Side-chain edits to a nanobody against a Deinococcus HD-GYP protein

A helical leucine, contacted by three side chains of the starting nanobody, is the landmark of this site on an HD-GYP domain-containing protein from Deinococcus. All structures are computed, and each change in binding reflects how a predictive model rates the variant's interface rather than any measurement.

Target sequence: MLSRQLLVWRGSRLAARRGAGFVREGHPQRVRDLALALGRAAGLGAAELAALEQAALLHDLGRCLLPPHADEKLHPQVGAELLLGQDLPPSTLAAVRHHHERWDGRGYPGGLRGEAIPPLARVLAVANLADHLAGFPPEVRAQRLAWERGLALDPQWVNLYLSVLGH

Starting nanobody: QVQLQESGGGLVQAGGSLRLSCAASGSSFILVWMGWYRQAPGKEREFVAAIFGSGGTIYADSVKGRFTISRDNAKNTVYLQMNSLKPEDTAVYYCAVSLREGVFRLYWGQGTQVTVSS

Co-folded model of the target and the binder:
Amino acid sequence: MLSRQLLVWRGSRLAARRGAGFVREGHPQRVRDLALALGRAAGLGAAELAALEQAALLHDLGRCLLPPHADEKLHPQVGAELLLGQDLPPSTLAAVRHHHERWDGRGYPGGLRGEAIPPLARVLAVANLADHLAGFPPEVRAQRLAWERGLALDPQWVNLYLSVLGH
Amino acid sequence: QVQLQESGGGLVQAGGSLRLSCAASGSSFILVWMGWYRQAPGKEREFVAAIFGSGGTIYADSVKGRFTISRDNAKNTVYLQMNSLKPEDTAVYYCAVSLREGVFRLYWGQGTQVTVSS
Repeated sequence: MLSRQLLVWRGSRLAARRGAGFVREGHPQRVRDLALALGRAAGLGAAELAALEQAALLHDLGRCLLPPHADEKLHPQVGAELLLGQDLPPSTLAAVRHHHERWDGRGYPGGLRGEAIPPLARVLAVANLADHLAGFPPEVRAQRLAWERGLALDPQWVNLYLSVLGH
Repeated sequence: QVQLQESGGGLVQAGGSLRLSCAASGSSFILVWMGWYRQAPGKEREFVAAIFGSGGTIYADSVKGRFTISRDNAKNTVYLQMNSLKPEDTAVYYCAVSLREGVFRLYWGQGTQVTVSS
């Protein structure tokens, strides 16, 4: 019931209300497409791909409850908490909660480092940054993602992005 | 439908304490978010604190350590205990809730004034 409402929520309300350049119309759907392309290239199974799709569509849900200038660090936790009890895979909830963790441990909310970051959150972070860079030429976007390898982003997922989507 | 009744605001000296209450009433609903927001004259509304359906809490940095949010599930009531109040805390405080059905929508109270004199 709530899961269907959330799936229909494809970012349209957030894009309109958060039009200060942070969440653009179609952002959840484009992140989903990028994340699934990476997940398929990595050989993720059907259950993992379904969980990744849900996490990509829902990763900014928490912004709906926060005013425009609220601390940016709050929405991953708010979103994950709102999804509790919605019959979603634990890996989906973990990816939503941790999609702003950084590989170097300087992210939020947990400050998780490296492989302590939930697996689906790592691929989601790559797809999310790639979409925020969509206005740049592909080679500039690839260079920016490569710069984050081992810093913000999991090196293995960045390398996969560069090999299959970086053209 | 859900209706919210806030209470507990008032005038207090700096360093003092107030406890705000927000009682939710209406037909058949499950609360997944109960939050407090505030707006000072001439400023934008800002987030203060929230408690989730799970019992987890979050706070704005400006109030962390001074304010405590809690709830009484039997009464569908959320509380904001405000200690060590400062003149900067002067604002209209609003309660807002989100329901399990339609998590994208907030239902707002009418607000309660808090004034902290120096």

Numbering is sequential along each chain, not by an antibody scheme. The leucine is target Leu65: binder Trp33 and Leu106 rest against it, and binder Tyr37 hydrogen-bonds to its backbone. The nanobody's CDR2 loop faces target Gln77, Val78 and Glu81. Each step is compared with the baseline, the best design up to that point.

Step 1. S98V replaces a CDR3 serine that only grazes target Leu65. Predicted affinity decreases sharply, and the starting design remains the baseline. The variant has no reliable placement on the target, so contacts cannot explain the loss. One possibility is that branched valine lacks room in these surroundings.

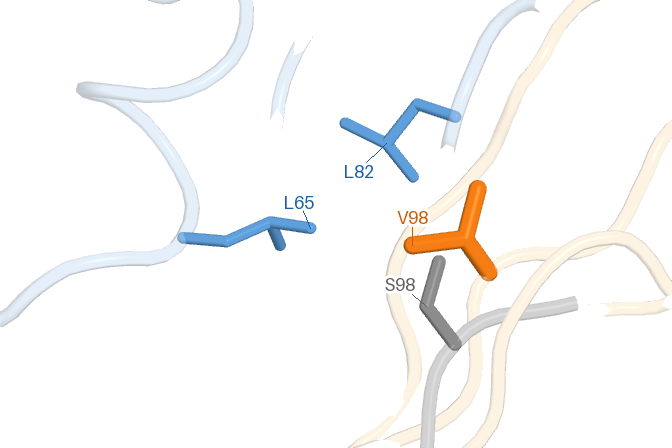
S98V near target Leu65 and Leu82, with the old side chain gray, the new one orange and target residues blue. Dashes in these pictures mark polar contacts in a single prediction; the text goes by what most predictions agree on, which may be fewer bonds.

Step 2. G56N adds a side chain to a CDR2 position with no consistent target contact. The edit is expected to help and joins the baseline. Asn56 lies against target Glu81 and hydrogen-bonds to it, as binder Ser54 already does. A second donor for the carboxylate probably outweighs two lost contacts, binder Ile58 with target Gln77 and binder Phe104 with target Cys64.

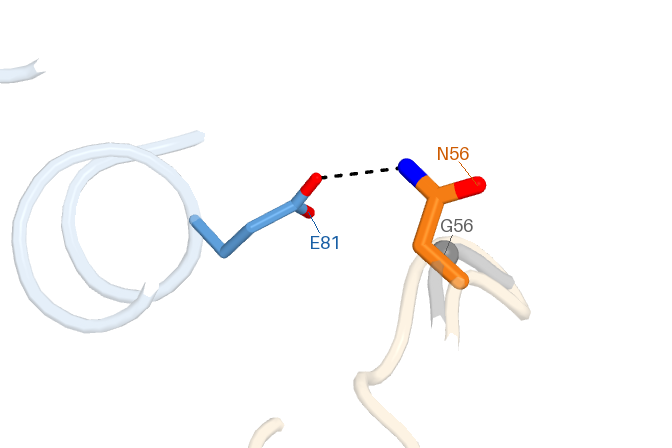
G56N beside target Glu81.

Step 3. S98V is tried with Asn56 present, where Ser98 makes no lasting target contact. It is predicted to diminish binding greatly and is dropped. Val98 reaches target Leu65 and binder Ile58 gains target Leu74, but the nanobody shifts. Binder Trp33 loses target Val78, binder Phe47 loses target Pro67, and the backbone of binder Arg100 loses its hydrogen bond to target Gln86. Accommodating valine seems to cost more than it returns here.

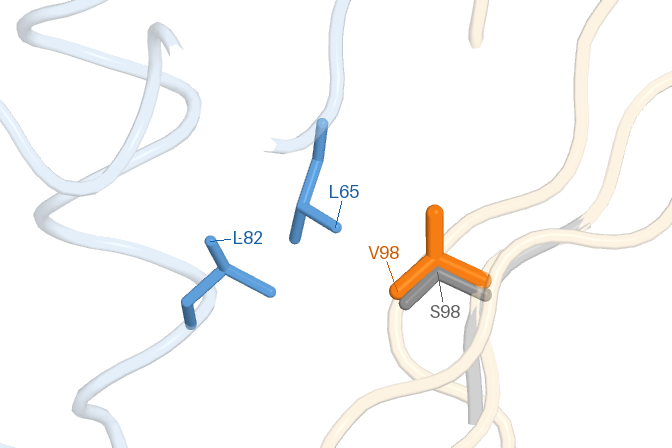
S98V in superposed models, with target Leu65 and Leu82.

Step 4. I58K puts a positive charge in CDR2, where isoleucine brushes target Gln77 and Val78. This is expected to hurt badly, so Ile58 stays. No dependable binding arrangement emerges. Lysine may be poorly suited to the partly nonpolar surface here, even with target Glu81 on the same helix.

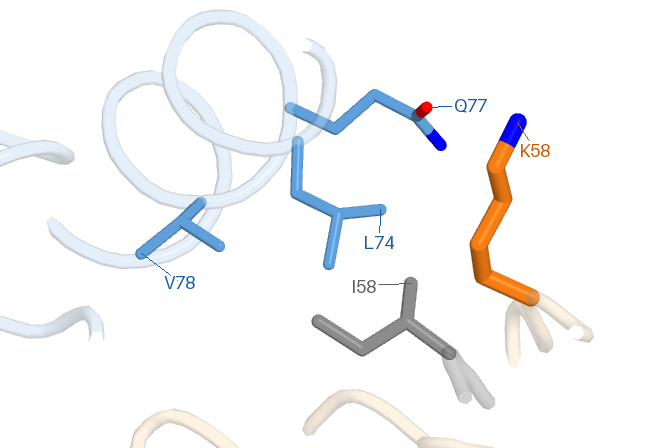
I58K near target Leu74, Gln77 and Val78.

Step 5. F52Y adds a hydroxyl to the CDR2 ring that rests on target Val78 and Glu81. Predicted affinity decreases steeply, and the baseline stands. The model cannot position the variant with confidence. The ring plausibly fits too closely to accept an extra oxygen, particularly one that sheds water without finding a partner.

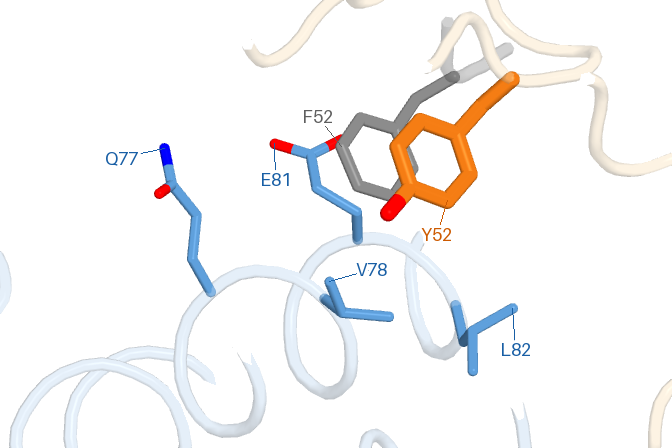
F52Y with target Gln77, Val78, Glu81 and Leu82.

Step 6. F52Y+I58V+F104W alters two CDR2 residues and one in CDR3. Phe52 lies on target Val78 and Glu81, Ile58 skims target Gln77 and Val78, and Phe104 meets target Trp9 and Leu61. The set is predicted to diminish binding severely and is discarded. Again no trustworthy pose results. F52Y alone does comparable damage, so little can be inferred about the other two edits.

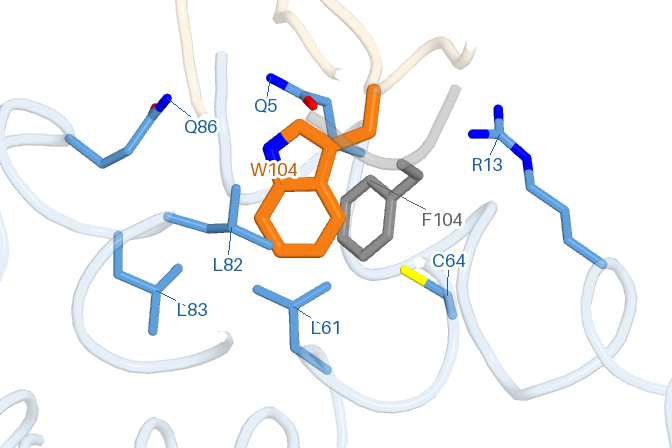
F104W overlaid on the earlier pose, with target residues including Arg13, Leu61 and Cys64.

Step 7. F104L exchanges the CDR3 ring on target Trp9 and Leu61 for a smaller aliphatic group. Predicted affinity increases, and the edit is carried forward. Leu104 contacts target Gly11, Leu61 and Cys64, while binder Asn56 keeps its hydrogen bond to target Glu81 but no longer packs against it. Leucine may fit better than a flat ring into the hollow beside the target's glycine.

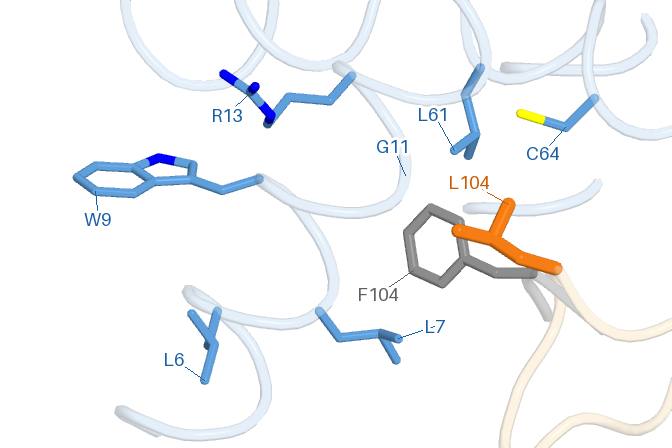
F104L among target residues including Trp9, Gly11, Leu61 and Cys64.

Step 8. W33F shrinks the CDR1 aromatic that covers target Leu65 and Val78. Predicted affinity is essentially unchanged, and the baseline keeps Trp33. Phe33 holds on to target Leu65 but not Val78, while binder Ile58 regains target Gln77. The larger ring system appears dispensable.

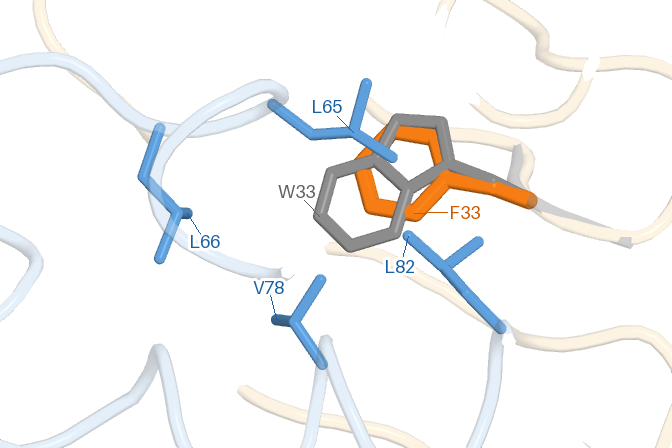
W33F with target Leu65, Leu66, Val78 and Leu82.

Step 9. S98V is applied to the baseline carrying Asn56 and Leu104, in which Ser98 still has no regular target partner. The edit is expected to hurt considerably and is not kept. Val98 touches target Leu65 and Leu82, but the nanobody moves. Despite new contacts from binder Val32, Phe52 and Arg100, the Arg100 backbone bond to target Gln86 breaks and binder Leu104 leaves target Leu61. Valine apparently reaches the leucines only by displacing its neighbors.

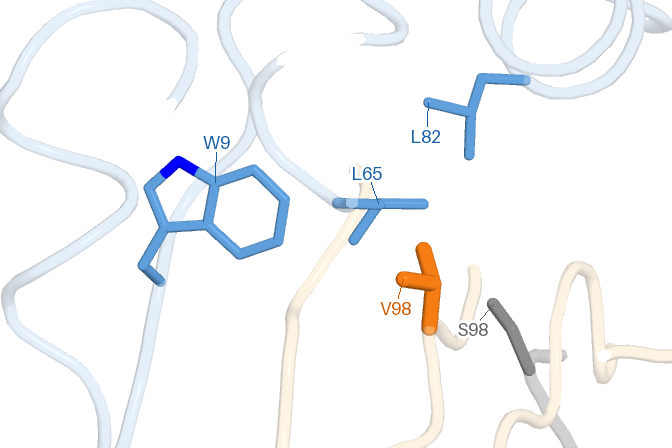
S98V with target Trp9, Leu65 and Leu82.

Step 10. G102N replaces a CDR3 glycine that has no persistent contact with the target. It is expected to make little difference, and the baseline is unchanged. Asn102 only just reaches target Arg10, probably too lightly to matter.

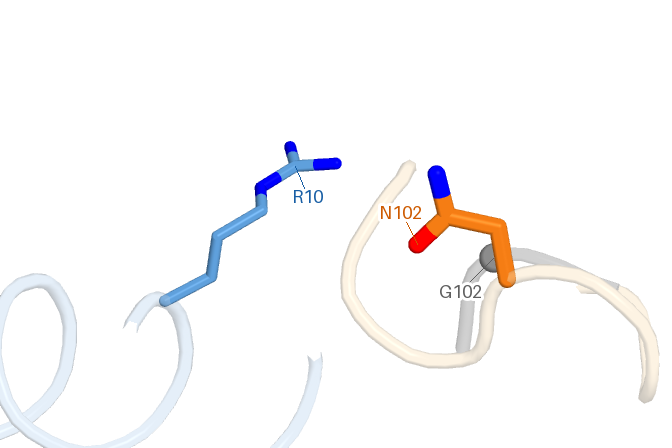
G102N near target Arg10.

Step 11. F52L+S54R+L104E edits three contact residues. Phe52 sits on target Val78 and Glu81, Ser54 hydrogen-bonds to that glutamate, and Leu104 touches target Gly11, Leu61 and Cys64. A large decrease in affinity is predicted, and none of the edits is retained. The variant finds no credible pose. Burying glutamate in a nonpolar hollow is a likely cost, but it cannot be separated from the CDR2 changes.

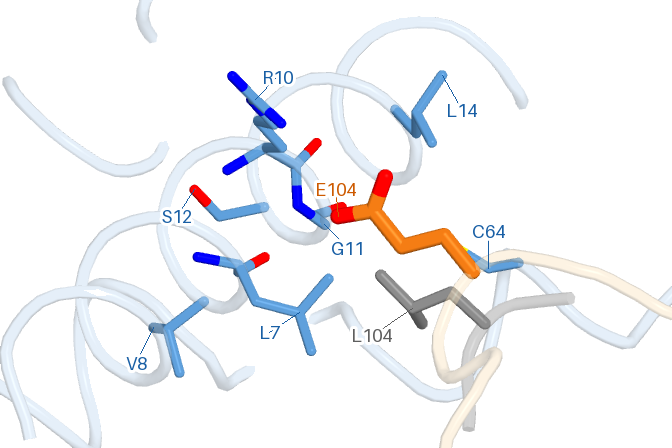
L104E overlaid on the earlier pose, with target residues including Leu7, Arg10, Gly11 and Leu14.

Step 12. S54R+N56Y+L104V replaces both CDR2 hydrogen-bond partners of target Glu81 and shortens the leucine on target Gly11, Leu61 and Cys64. The combination is predicted to diminish binding, so the baseline holds. The nanobody docks differently: Arg54 lies on target Leu84, Tyr56 rests on target Glu81 and hydrogen-bonds to target Gln77, and Val104 scarcely reaches target Leu65. Losing both bonds to the glutamate and vacating the hollow could each contribute.

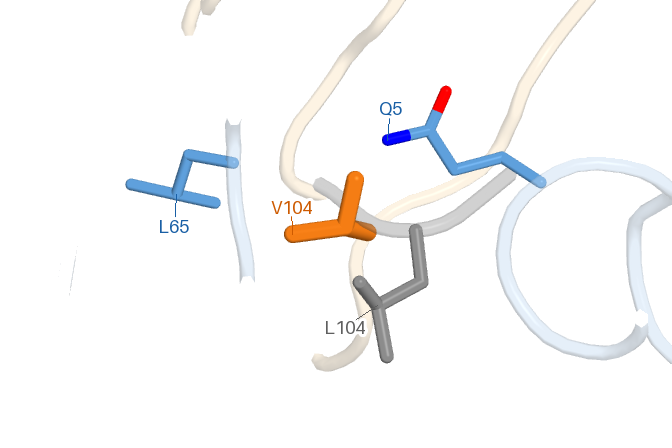
L104V in superposed models, with target Gln5 and Leu65.

Step 13. W33F+S98V+G102N combines three edits already tried singly. Trp33 covers target Leu65 and Val78, whereas Ser98 and Gly102 lack steady contacts. Together they are predicted to boost binding, and all three enter the baseline. Phe33 stays on target Leu65, and Val98 meets target Leu65 and Leu82. CDR3 also gains contacts: Asn102 and Leu104 with target Leu2, Arg100 with target Met1, and Val103 with target Gln86. The smaller ring may make room for valine, which would explain its poor showing whenever Trp33 is present. No variant tests that pair without Asn102, however, so the credit belongs to the trio.

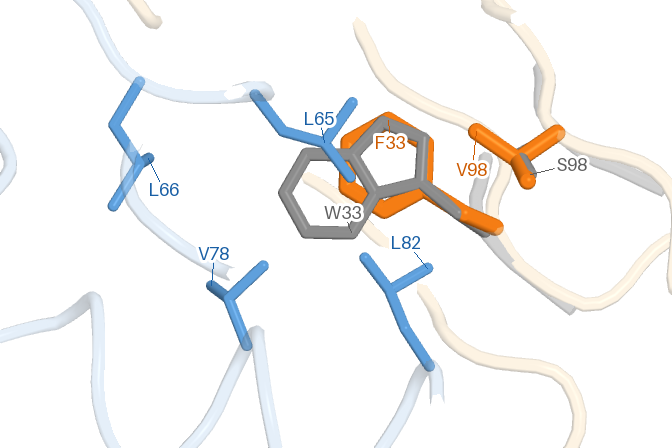
W33F and S98V with target Leu65, Leu66, Val78 and Leu82.

Step 14. V98I adds one carbon to the CDR3 valine touching target Leu65 and Leu82. Predicted affinity decreases, and Val98 remains. Ile98 keeps only target Leu82, and binder Phe47 loses target Pro67. The space seems tightly limited, consistent with valine being tolerated only in the design with the smaller ring at position 33.

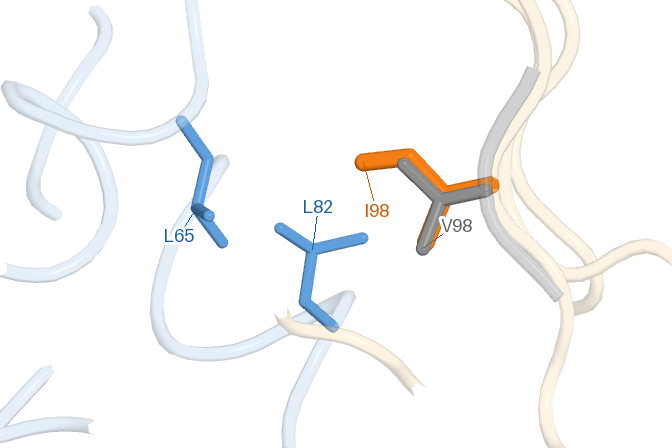
V98I with target Leu65 and Leu82.

Step 15. R100L removes the charge from a CDR3 residue that contacts target Met1 and bonds through its backbone to target Gln86. Predicted affinity stays about level, and the baseline keeps arginine. Leu100 preserves both interactions, suggesting that they depend on the main chain and a nonpolar stem rather than on charge.

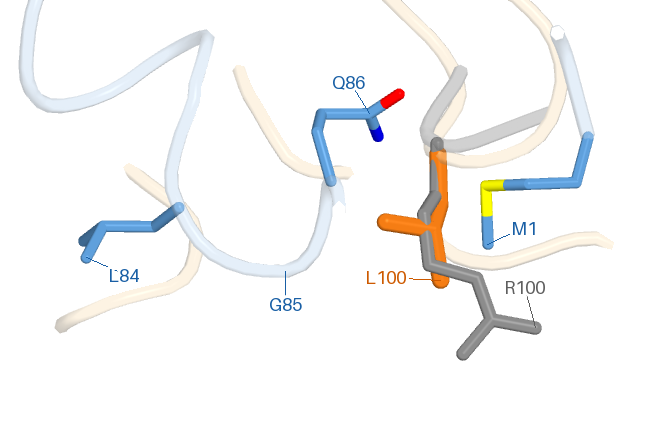
R100L with target Met1, Leu84, Gly85 and Gln86.

The best design is that of step 13, W33F+G56N+S98V+G102N+F104L. Its interface is modelled with confidence, and its predicted binding is far stronger than that of the starting nanobody.

Final sequence: QVQLQESGGGLVQAGGSLRLSCAASGSSFILVFMGWYRQAPGKEREFVAAIFGSGNTIYADSVKGRFTISRDNAKNTVYLQMNSLKPEDTAVYYCAVVLRENVLRLYWGQGTQVTVSS

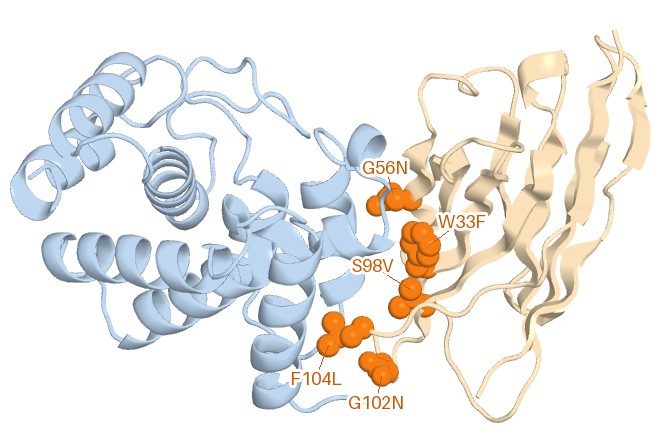
The final complex, with the target pale blue, the binder pale orange and side chains that differ from the start as orange spheres.

Against this target, the predictions favor closely fitted nonpolar side chains around Leu65: binder Phe33, Val98 and Leu106, with Tyr37 bonding to the leucine's backbone and Phe47 covering target Leu66, Pro67 and Leu74. At target Glu81 they favor small neutral hydrogen-bond donors, binder Ser54 and Asn56, alongside Phe52 on target Val78 and Ile58 on target Leu74. Leucine is preferred at binder position 104, where it finally contacts target Leu2, Leu7, Arg10, Gly11 and Leu14. Binder position 100 accepts arginine or leucine, both of which keep the backbone bond to target Gln86.

The predictions argue against tyrosine at binder position 52, lysine at 58, isoleucine at 98, and Val98 without its companions Phe33 and Asn102. Arginine at 54, tyrosine at 56, and tryptophan, glutamate or valine at 104 appear only in unfavorable combinations, so the evidence against each is weaker.